The target is a PKD domain-containing protein from Angustibacter.

Target sequence: MTRALVQRAFRELHFAHPQVHVQPEGNVTLVNLPTYYEVRWPTAGFQPGEVATVRLLGRTVRVRPRAVSYTYRFGDGSRLGPTSDAGGPYPTGRVRHTYERTGDLPVSIEATYTGDYQLGGGNWEPIDVSVPITGDAVTVEVRQARARLEAASR

Starting nanobody, numbered sequentially along the chain: QVQLVESGGGLVQAGGSLRLSCAASGITSRIKHMGWYRQAPGKERELVAGITVGSGLTYYADSVKGRFTISRDNAKNTVYLQMNSLKPEDTAVYYCAAYLGLYSNKGYWGQGTQVTVSS

In silico complex, binder last:
Amino acid sequence: MTRALVQRAFRELHFAHPQVHVQPEGNVTLVNLPTYYEVRWPTAGFQPGEVATVRLLGRTVRVRPRAVSYTYRFGDGSRLGPTSDAGGPYPTGRVRHTYERTGDLPVSIEATYTGDYQLGGGNWEPIDVSVPITGDAVTVEVRQARARLEAASR
Amino acid sequence: QVQLVESGGGLVQAGGSLRLSCAASGITSRIKHMGWYRQAPGKERELVAGITVGSGLTYYADSVKGRFTISRDNAKNTVYLQMNSLKPEDTAVYYCAAYLGLYSNKGYWGQGTQVTVSS
């Protein structure tokens, strides 16, 4: 059993794909309004920290994935990352983006996975391989902020 | 288009065994993963076991390791889940899934088959 064999198996595992969580809730935002983004993990696939038991050459190996960086693609051609910042909610989240044009924009997150492995109840050892996983895009609807017209009657 | 048909679910006493089958049909040449997920009432769907088409690499949730075995019959495009030493917490609807790539949570799903483990 070699590290190279474990590295090959690691690249073939079904890891959880990072989901985009958006604030404002409902994925509707405004031009010039900071939109907050956060990574969420679905239960489909193995999440960061979730141990997978893999069979290799008649033996078992325990694998523990870690997400080490994220790249945010905001759908307007801009991006943030690689960063270790998984984002967070309004008002303290540090992953924010302000849109300048209206539209329906596809937003996605790429997580880079690495991990550790364990043989026969031994110590956890680094796998020393990275696997980029891009989650499904969500649509963020960017609307025009309502102009305040001094003469407008409502 | 890929269609998945599950079979083999049922009621079994704790400590017992069941074997689930999932037959894939349609345009199956692009399938990269097949696997089993389960969903208990009030819980999210979770991965149970998977197999990589081609290499035959198998992987399992830690909760079922040593008790469940996934296998695949390449000639029939069928995967099996042998479930041994069943526990009441294994009670769930079991879904077969097939994915065309390593990078999508979306795929083809079967209708589900109920597995109920009584104490």
């Amino acid at each position: 059993m070699t590290r190279a064999l474990v590295q090959r198996a690691f690249r073939e595992l079904h890891f959880a794909h990072p989901q985009v969580h958006v604030q404002p809730e409902g994925n509707v935002t405004l031009v010039n309004l900071p939109t907050y983004y956060e990574v969420r993990w679905p239960t489909a696939g193995f999440q960061p920290g979730e141990v997978a038991t893999v069979r290799l050459l008649g033996r078992t190996v325990r694998v523990r994935p870690r997400a080490v960086s994220y790249t945010y693609r905001f759908g307007d051609g801009s991006r943030l990352g690689p960063t270790s910042d998984a984002g967070g909610p309004y008002p303290t989240g540090r992953v924010r983006h302000t849109y300048e044009r209206t539209g329906d924009l596809p937003v996605s997150i790429e997580a880079t996975y690495t991990g550790d492995y364990q043989l026969g109840g031994g110590n956890w050892e680094p796998i020393d391989v990275s696997v980029p996983i891009t989650g499904d895009a969500v649509t963020v609807e960017v609307r025009q902020a309502r102009a305040r017209l001094e003469a407008a009657s409502r | 288009q890929v269609q998945l048909v599950e079979s083999g679910g049922g009621l079994v006493q704790a400590g017992g065994s069941l074997r689930l089958s999932c037959a894939a049909s349609g345009i199956t040449s692009r399938i990269k993963h097949m696997g089993w997920y389960r969903q208990a009432p009030g819980k999210e769907r979770e991965l149970v076991a998977g197999i990589t088409v081609g290499s035959g690499l198998t992987y399992y949730a830690d909760s079922v390791k040593g008790r469940f075995t996934i296998s695949r019959d390449n000639a029939k495009n069928t995967v099996y889940l042998q479930m041994n030493s069943l526990k009441p917490e294994d009670t769930a609807v079991y879904y077969c899934a097939a994915y065309l790539g390593l990078y999508s949570n979306k795929g083809y799903w079967g209708q589900g088959t109920q597995v109920t483990v009584s104490s």

Every structure and binding outcome here is a computed prediction, not a measurement.

## Positions 57 and 104

Which way does affinity move if the binder changes leucine 57 to arginine and serine 104 to asparagine? Sharply downward, by prediction. Originally, Leu57 in CDR2 rests against target Ala9, Glu12 and Val54, while the backbone of Ser104 in CDR3 hydrogen-bonds to target His17. The variant cannot be placed reliably, and neither substitution can be blamed alone.

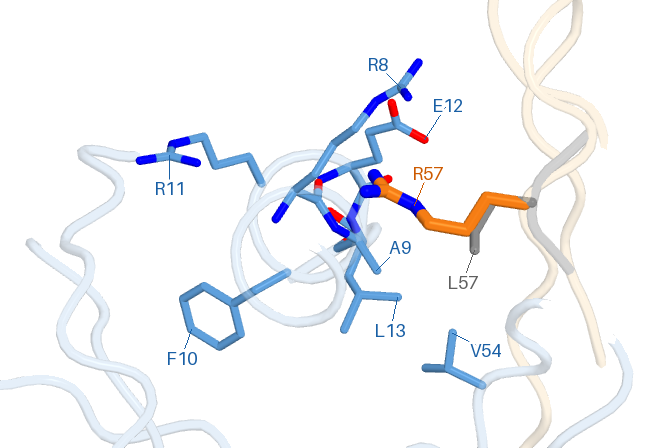
Leucine 57 to arginine, overlaid on the earlier pose near target Ala9, Glu12 and Val54, with the old side chain gray, the new orange and the target blue. Dashes in these pictures mark polar contacts in a single prediction; the discussion ignores those that don't recur across predictions.

## Positions 55 and 105

Serine 55 to arginine with asparagine 105 to serine: good idea or bad? Bad; predicted binding drops. Arg55 turns a hydrogen bond with target Glu12 into a salt bridge, and Ser105 bonds to target Asp136. But Arg55 also approaches the target's positive Arg8, so repulsion may outweigh those gains.

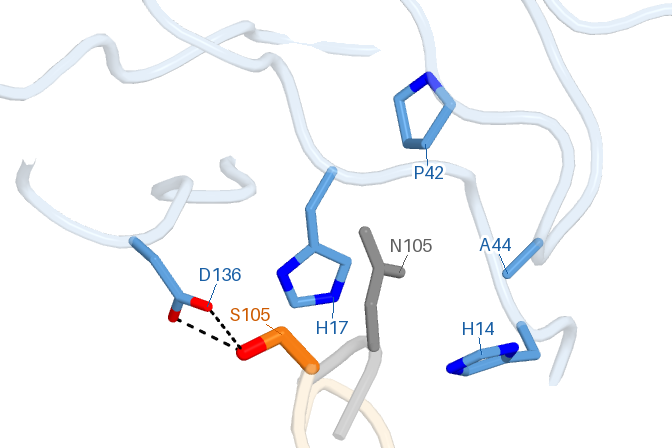
Asparagine 105 to serine beside target His17 and Asp136.

## Position 99

If we change tyrosine 99 to asparagine, does the binder hold on any differently? Yes, its modeled grip is far weaker. Both side chains touch target His14, but the smaller asparagine probably covers it less well. Contacts with target Thr43 and Glu12 also disappear elsewhere.

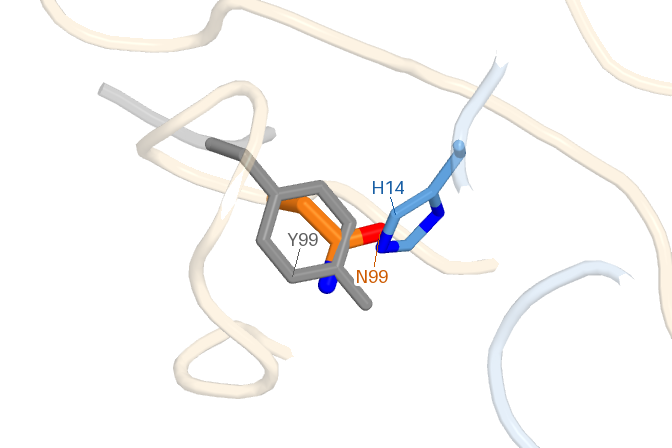
Tyrosine 99 to asparagine beside target His14.

## Position 104

Would the serine 104 to glycine variant bind more weakly or more strongly than the incumbent, our best design so far? More weakly, the prediction says. Gly104 keeps the backbone bond to target His17, but neighboring Tyr103 loses its own, perhaps because glycine loosens the loop.

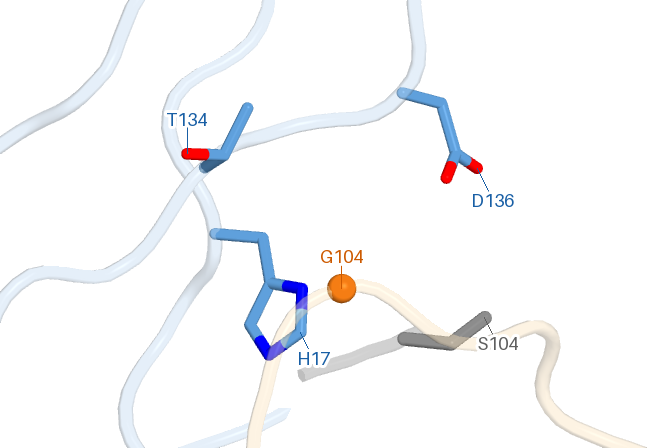
Serine 104 to glycine near target His17, Thr134 and Asp136.

## Positions 99 and 103

Do tyrosine 99 to arginine and tyrosine 103 to arginine make a stronger binder or a weaker one? A stronger one, as computed, and the new incumbent. Arg99 still touches target His14. Arg103 keeps the backbone bond to target His17 and extends its packing from target Ile133 to Val131 as well. Arginine's long carbon stem may stand in for a ring, though the two contributions cannot be separated.

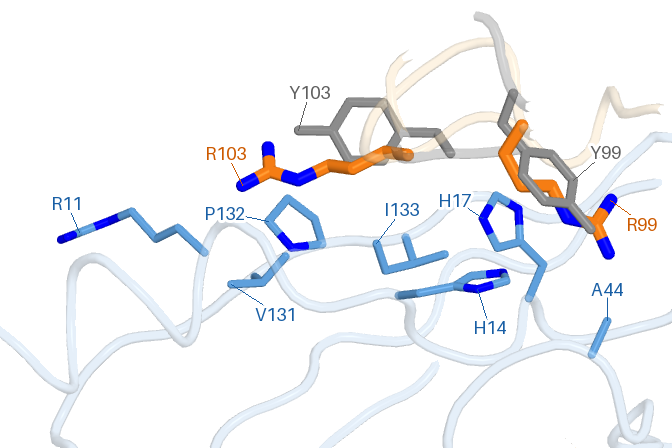
Tyrosines 99 and 103 to arginine near target His14, His17, Val131 and Ile133.

## Position 105

Does asparagine 105 to proline improve binding, or is it a liability? It is a predicted liability. The incumbent's Asn105 touches target His17 and hydrogen-bonds to Asp136. Proline, unable to donate a hydrogen bond, merely leans on Asp136, which plausibly explains the drop.

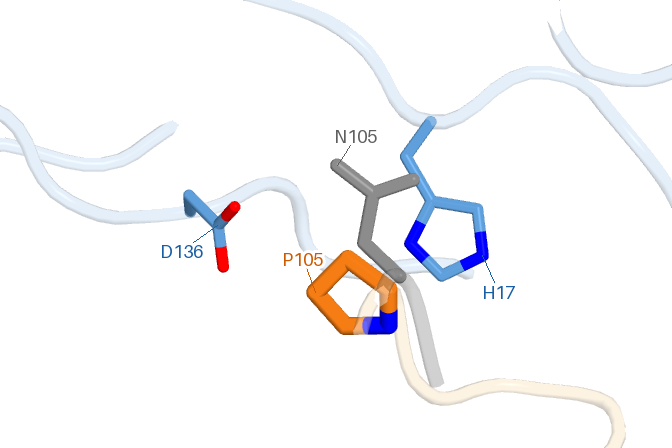
Asparagine 105 to proline beside target His17 and Asp136.

## Positions 58 and 103

Where does affinity go with threonine 58 to asparagine and arginine 103 to alanine? Far down in the model, with no dependable placement. Thr58 bonds to target Arg55 backbone to backbone, which asparagine could in principle preserve. Alanine seems too short to replace Arg103 against target Val131 and Ile133, but either substitution could be responsible.

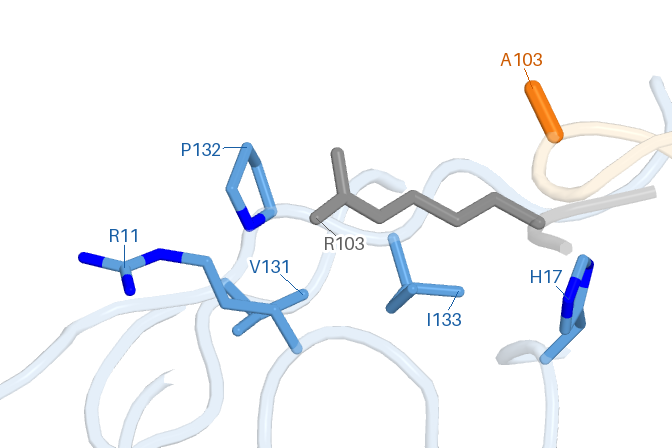
Arginine 103 to alanine near target His17, Val131 and Ile133.

## Positions 57 and 59

Is leucine 57 to aspartate with tyrosine 59 to arginine a good idea? No; predicted binding falls steeply, and the binder's position becomes uncertain. Leu57 had covered target Ala9, Val54 and Leu56, and Tyr59 had covered target Leu13, His14 and Phe46. Two new charges probably suit this largely hydrophobic surface poorly.

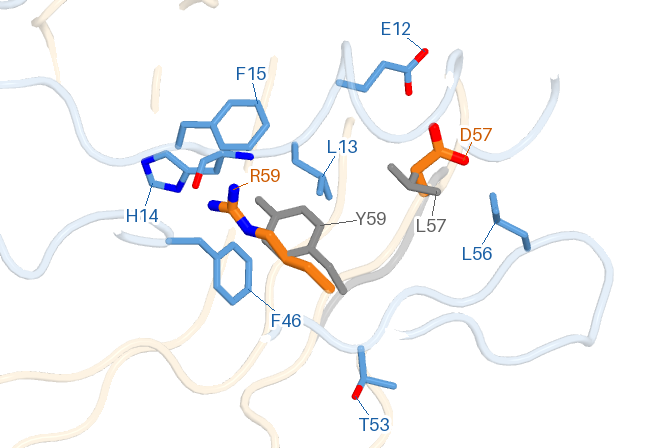
Leucine 57 to aspartate and tyrosine 59 to arginine, overlaid on the earlier pose near target Leu13, Phe46 and Leu56.

## Positions 59 and 103

Does the grip change with tyrosine 59 to phenylalanine and arginine 103 to leucine? Yes, it is predicted to weaken greatly. The binder loses a hydroxyl near target Leu13, His14 and Phe46, and a long, charged side chain beside target Val131 and Ile133. With no trustworthy complex to inspect, the cause stays open.

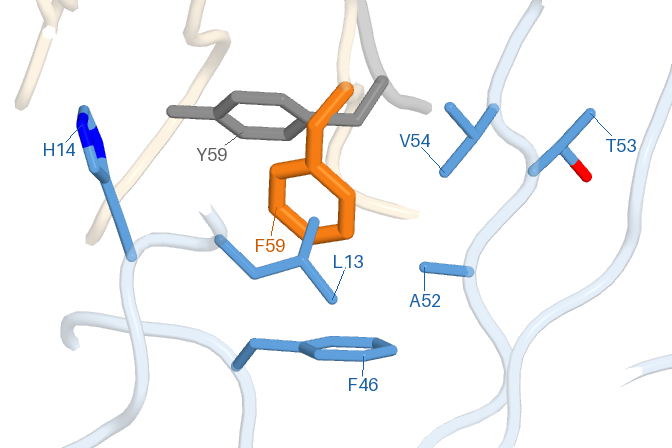
Tyrosine 59 to phenylalanine near target Leu13, His14 and Phe46.

## Positions 55 and 57

Would a variant with serine 55 to glycine and leucine 57 to arginine be weaker or stronger? Neither; predicted binding is roughly equal, and the incumbent stays. Gly55 gives up the hydrogen bond to target Glu12, while Arg57 forms a salt bridge there and keeps touching target Ala9 and Leu56, at the price of nearing Arg8's like charge. Gains and losses may cancel, so arginine at 57 appears tolerable in this setting.

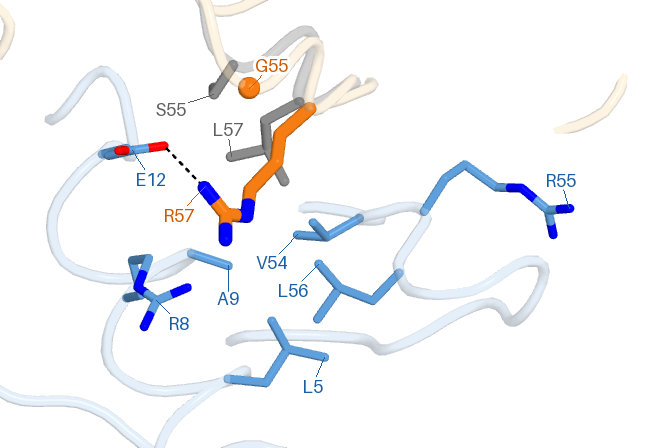
Serine 55 to glycine and leucine 57 to arginine near target Arg8, Ala9 and Glu12.

## Positions 99 and 104

Which describes arginine 99 to phenylalanine with serine 104 to glycine: stronger or weaker? Neither; it models as equivalent and is not kept. Phe99 retains target His14 and adds Ala44, consistent with a preference for large side chains here. Residue 104 only grazes target His17 either way, and some framework contacts slip.

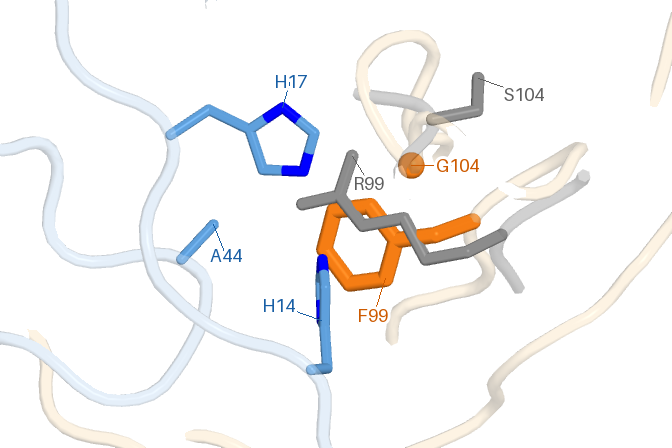
Arginine 99 to phenylalanine and serine 104 to glycine near target His14, His17 and Ala44.

## Positions 58 and 59

Do threonine 58 to leucine and tyrosine 59 to histidine help or hurt? They hurt predicted binding. Leu58 keeps the backbone bond to target Arg55 and adds packing there. His59 holds target Leu13 and Phe46 but loses His14. A bond from binder Tyr37 to target Gly45 also goes, leaving no single clear cause.

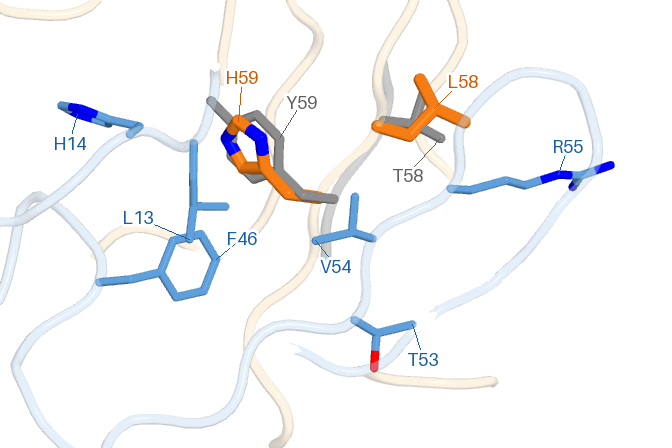
Threonine 58 to leucine and tyrosine 59 to histidine near target Leu13, Phe46 and Arg55.

## Positions 58 and 103 again

Which way does affinity move with threonine 58 to glutamate and arginine 103 to tyrosine? Upward in the model, making this the incumbent. Glu58 keeps the backbone bond and now lies against target Arg55, whose opposite charge probably suits it. The restored Tyr103 touches only target Ile133, dropping Val131 and the His17 bond. That points toward glutamate as the helpful substitution, though it is not tested alone.

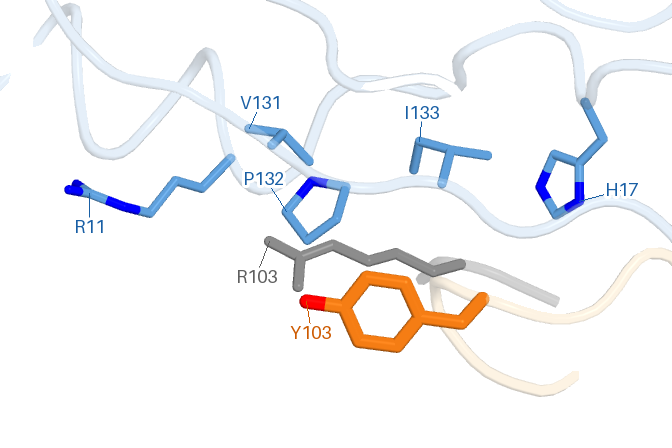
Arginine 103 to tyrosine near target His17, Val131 and Ile133.

## Position 57

Leucine 57 to aspartate by itself: good idea or bad? Bad; computed binding plunges. The binder adopts a different pose, with residue 57 leaving target Ala9, Glu12 and Leu56 for a salt bridge with target Arg96. The original site, hydrophobic and bordered by an acid, probably rejects a short, negative side chain.

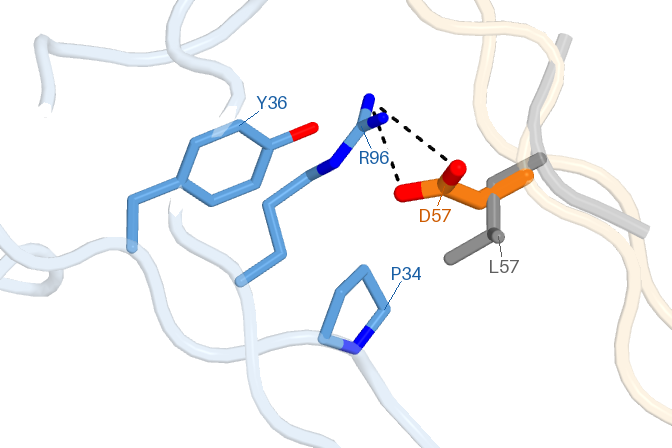
Leucine 57 to aspartate near target Pro34, Tyr36 and Arg96, with the old binder overlaid on the new pose.

## Positions 57 and 102

With leucine 57 to proline and leucine 102 to phenylalanine, does the binder hold on differently? Yes, its predicted hold is much poorer, and no convincing arrangement emerges. Proline may distort CDR2 where Leu57 met target Ala9, Glu12 and Leu56. Leu102 only brushed target Arg11 and Glu12, but added bulk there could also matter.

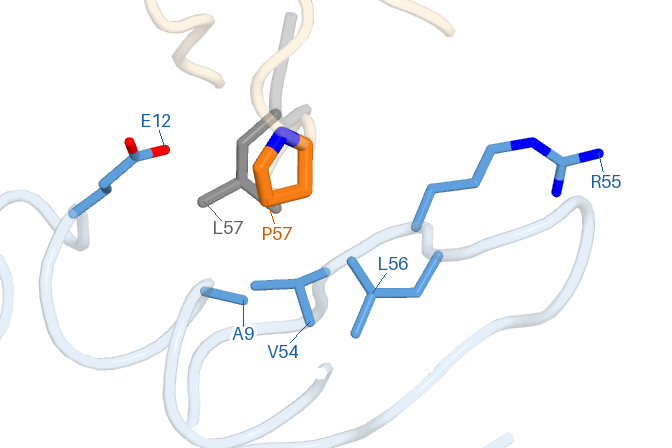
Leucine 57 to proline, overlaid on the earlier pose near target Ala9, Glu12 and Leu56.

## Position 33

Would the histidine 33 to lysine variant be weaker or stronger than the incumbent? Stronger, by prediction, so it takes over. His33 in CDR1 simply touched target His14. Lys33 keeps that contact and hydrogen-bonds to the backbone of target Glu12 and Leu13. Its flexible reach and positive tip likely suit these carbonyls at the end of a helix. Binder Tyr59 also gains a bond to target Ala9.

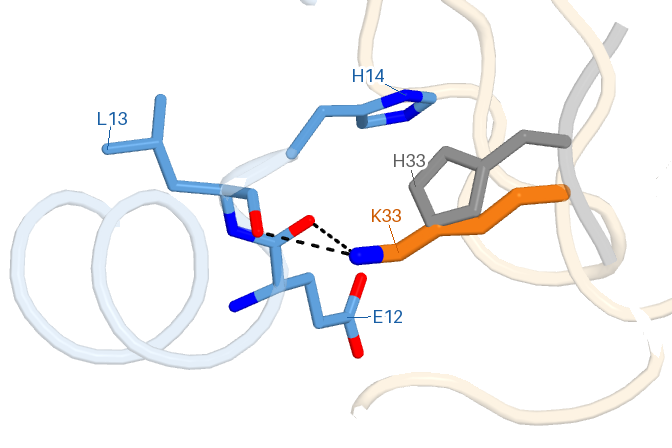
Histidine 33 to lysine beside target Glu12, Leu13 and His14.

## Position 59

Does tyrosine 59 to asparagine give a stronger binder or a weaker one? Neither; it is expected to bind about equally, and tyrosine stays. Asn59 loses the hydrogen bonds to the backbone of target Ala9 and Glu12 but still touches target Leu13, His14 and Phe46. Those three may matter most, and binder Leu57 may compensate by picking up target Val54.

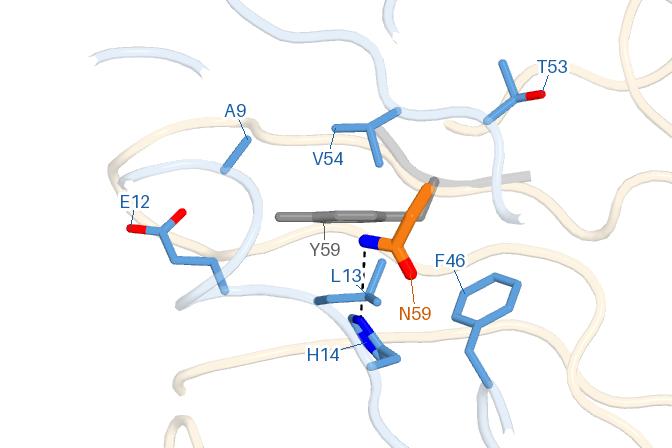
Tyrosine 59 to asparagine near target Leu13, His14 and Phe46.

## Positions 59 and 103 again

Is tyrosine 59 to tryptophan with tyrosine 103 to phenylalanine an improvement or a liability? A large liability, as modeled. Trp59 loses the bonds to target Ala9 and Glu12, while Phe103 loses the backbone bond to target His17 and the packing on Val131 and Ile133. Since Asn59 shed the same two bonds harmlessly, tryptophan's bulk or the changes at 103 are likelier causes.

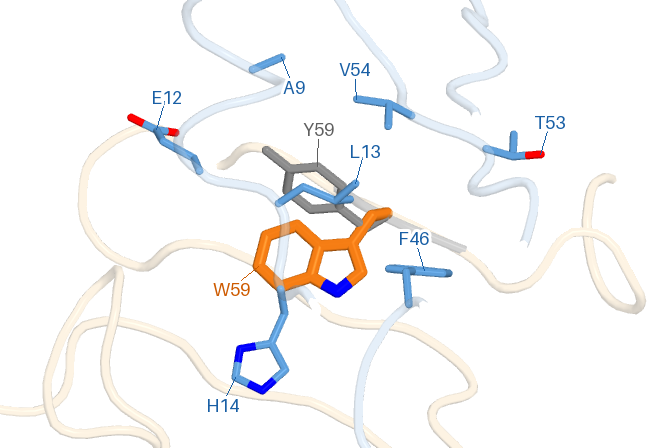
Tyrosine 59 to tryptophan near target Ala9, Glu12 and Phe46.

## What this target wants

The best design carries histidine 33 to lysine, threonine 58 to glutamate and tyrosine 99 to arginine, and is predicted to bind far better than the start, with a confidently modeled interface.

Its sequence: QVQLVESGGGLVQAGGSLRLSCAASGITSRIKKMGWYRQAPGKERELVAGITVGSGLEYYADSVKGRFTISRDNAKNTVYLQMNSLKPEDTAVYYCAARLGLYSNKGYWGQGTQVTVSS

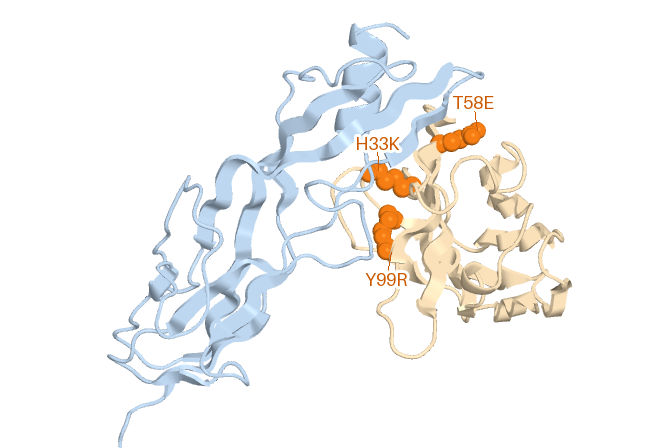
The whole complex, with the target pale blue, the binder pale orange and the substituted side chains as orange spheres.

The predictions favor lysine at binder position 33 to reach the backbone of target Glu12 and Leu13, and a large side chain at 99, near target His14. Glutamate appears to suit 58, forming a salt bridge with target Arg55 in the best design. They also favor leucine at 57 against the target's helix and strand, tyrosine or asparagine at 59 beside target Leu13 and Phe46, and tyrosine or arginine at 103 over target Ile133. Around these, the binder's Ser55 bonds to target Glu12, its Asn105 touches target His17, and its framework holds target Thr43 and Thr53 through backbone bonds.

The predictions argue against aspartate at 57, asparagine at 99, proline at 105 and, on its own, glycine at 104. Proline at 57 and the other residues tried at 59 and 103 also deserve caution, though they appear only in paired substitutions.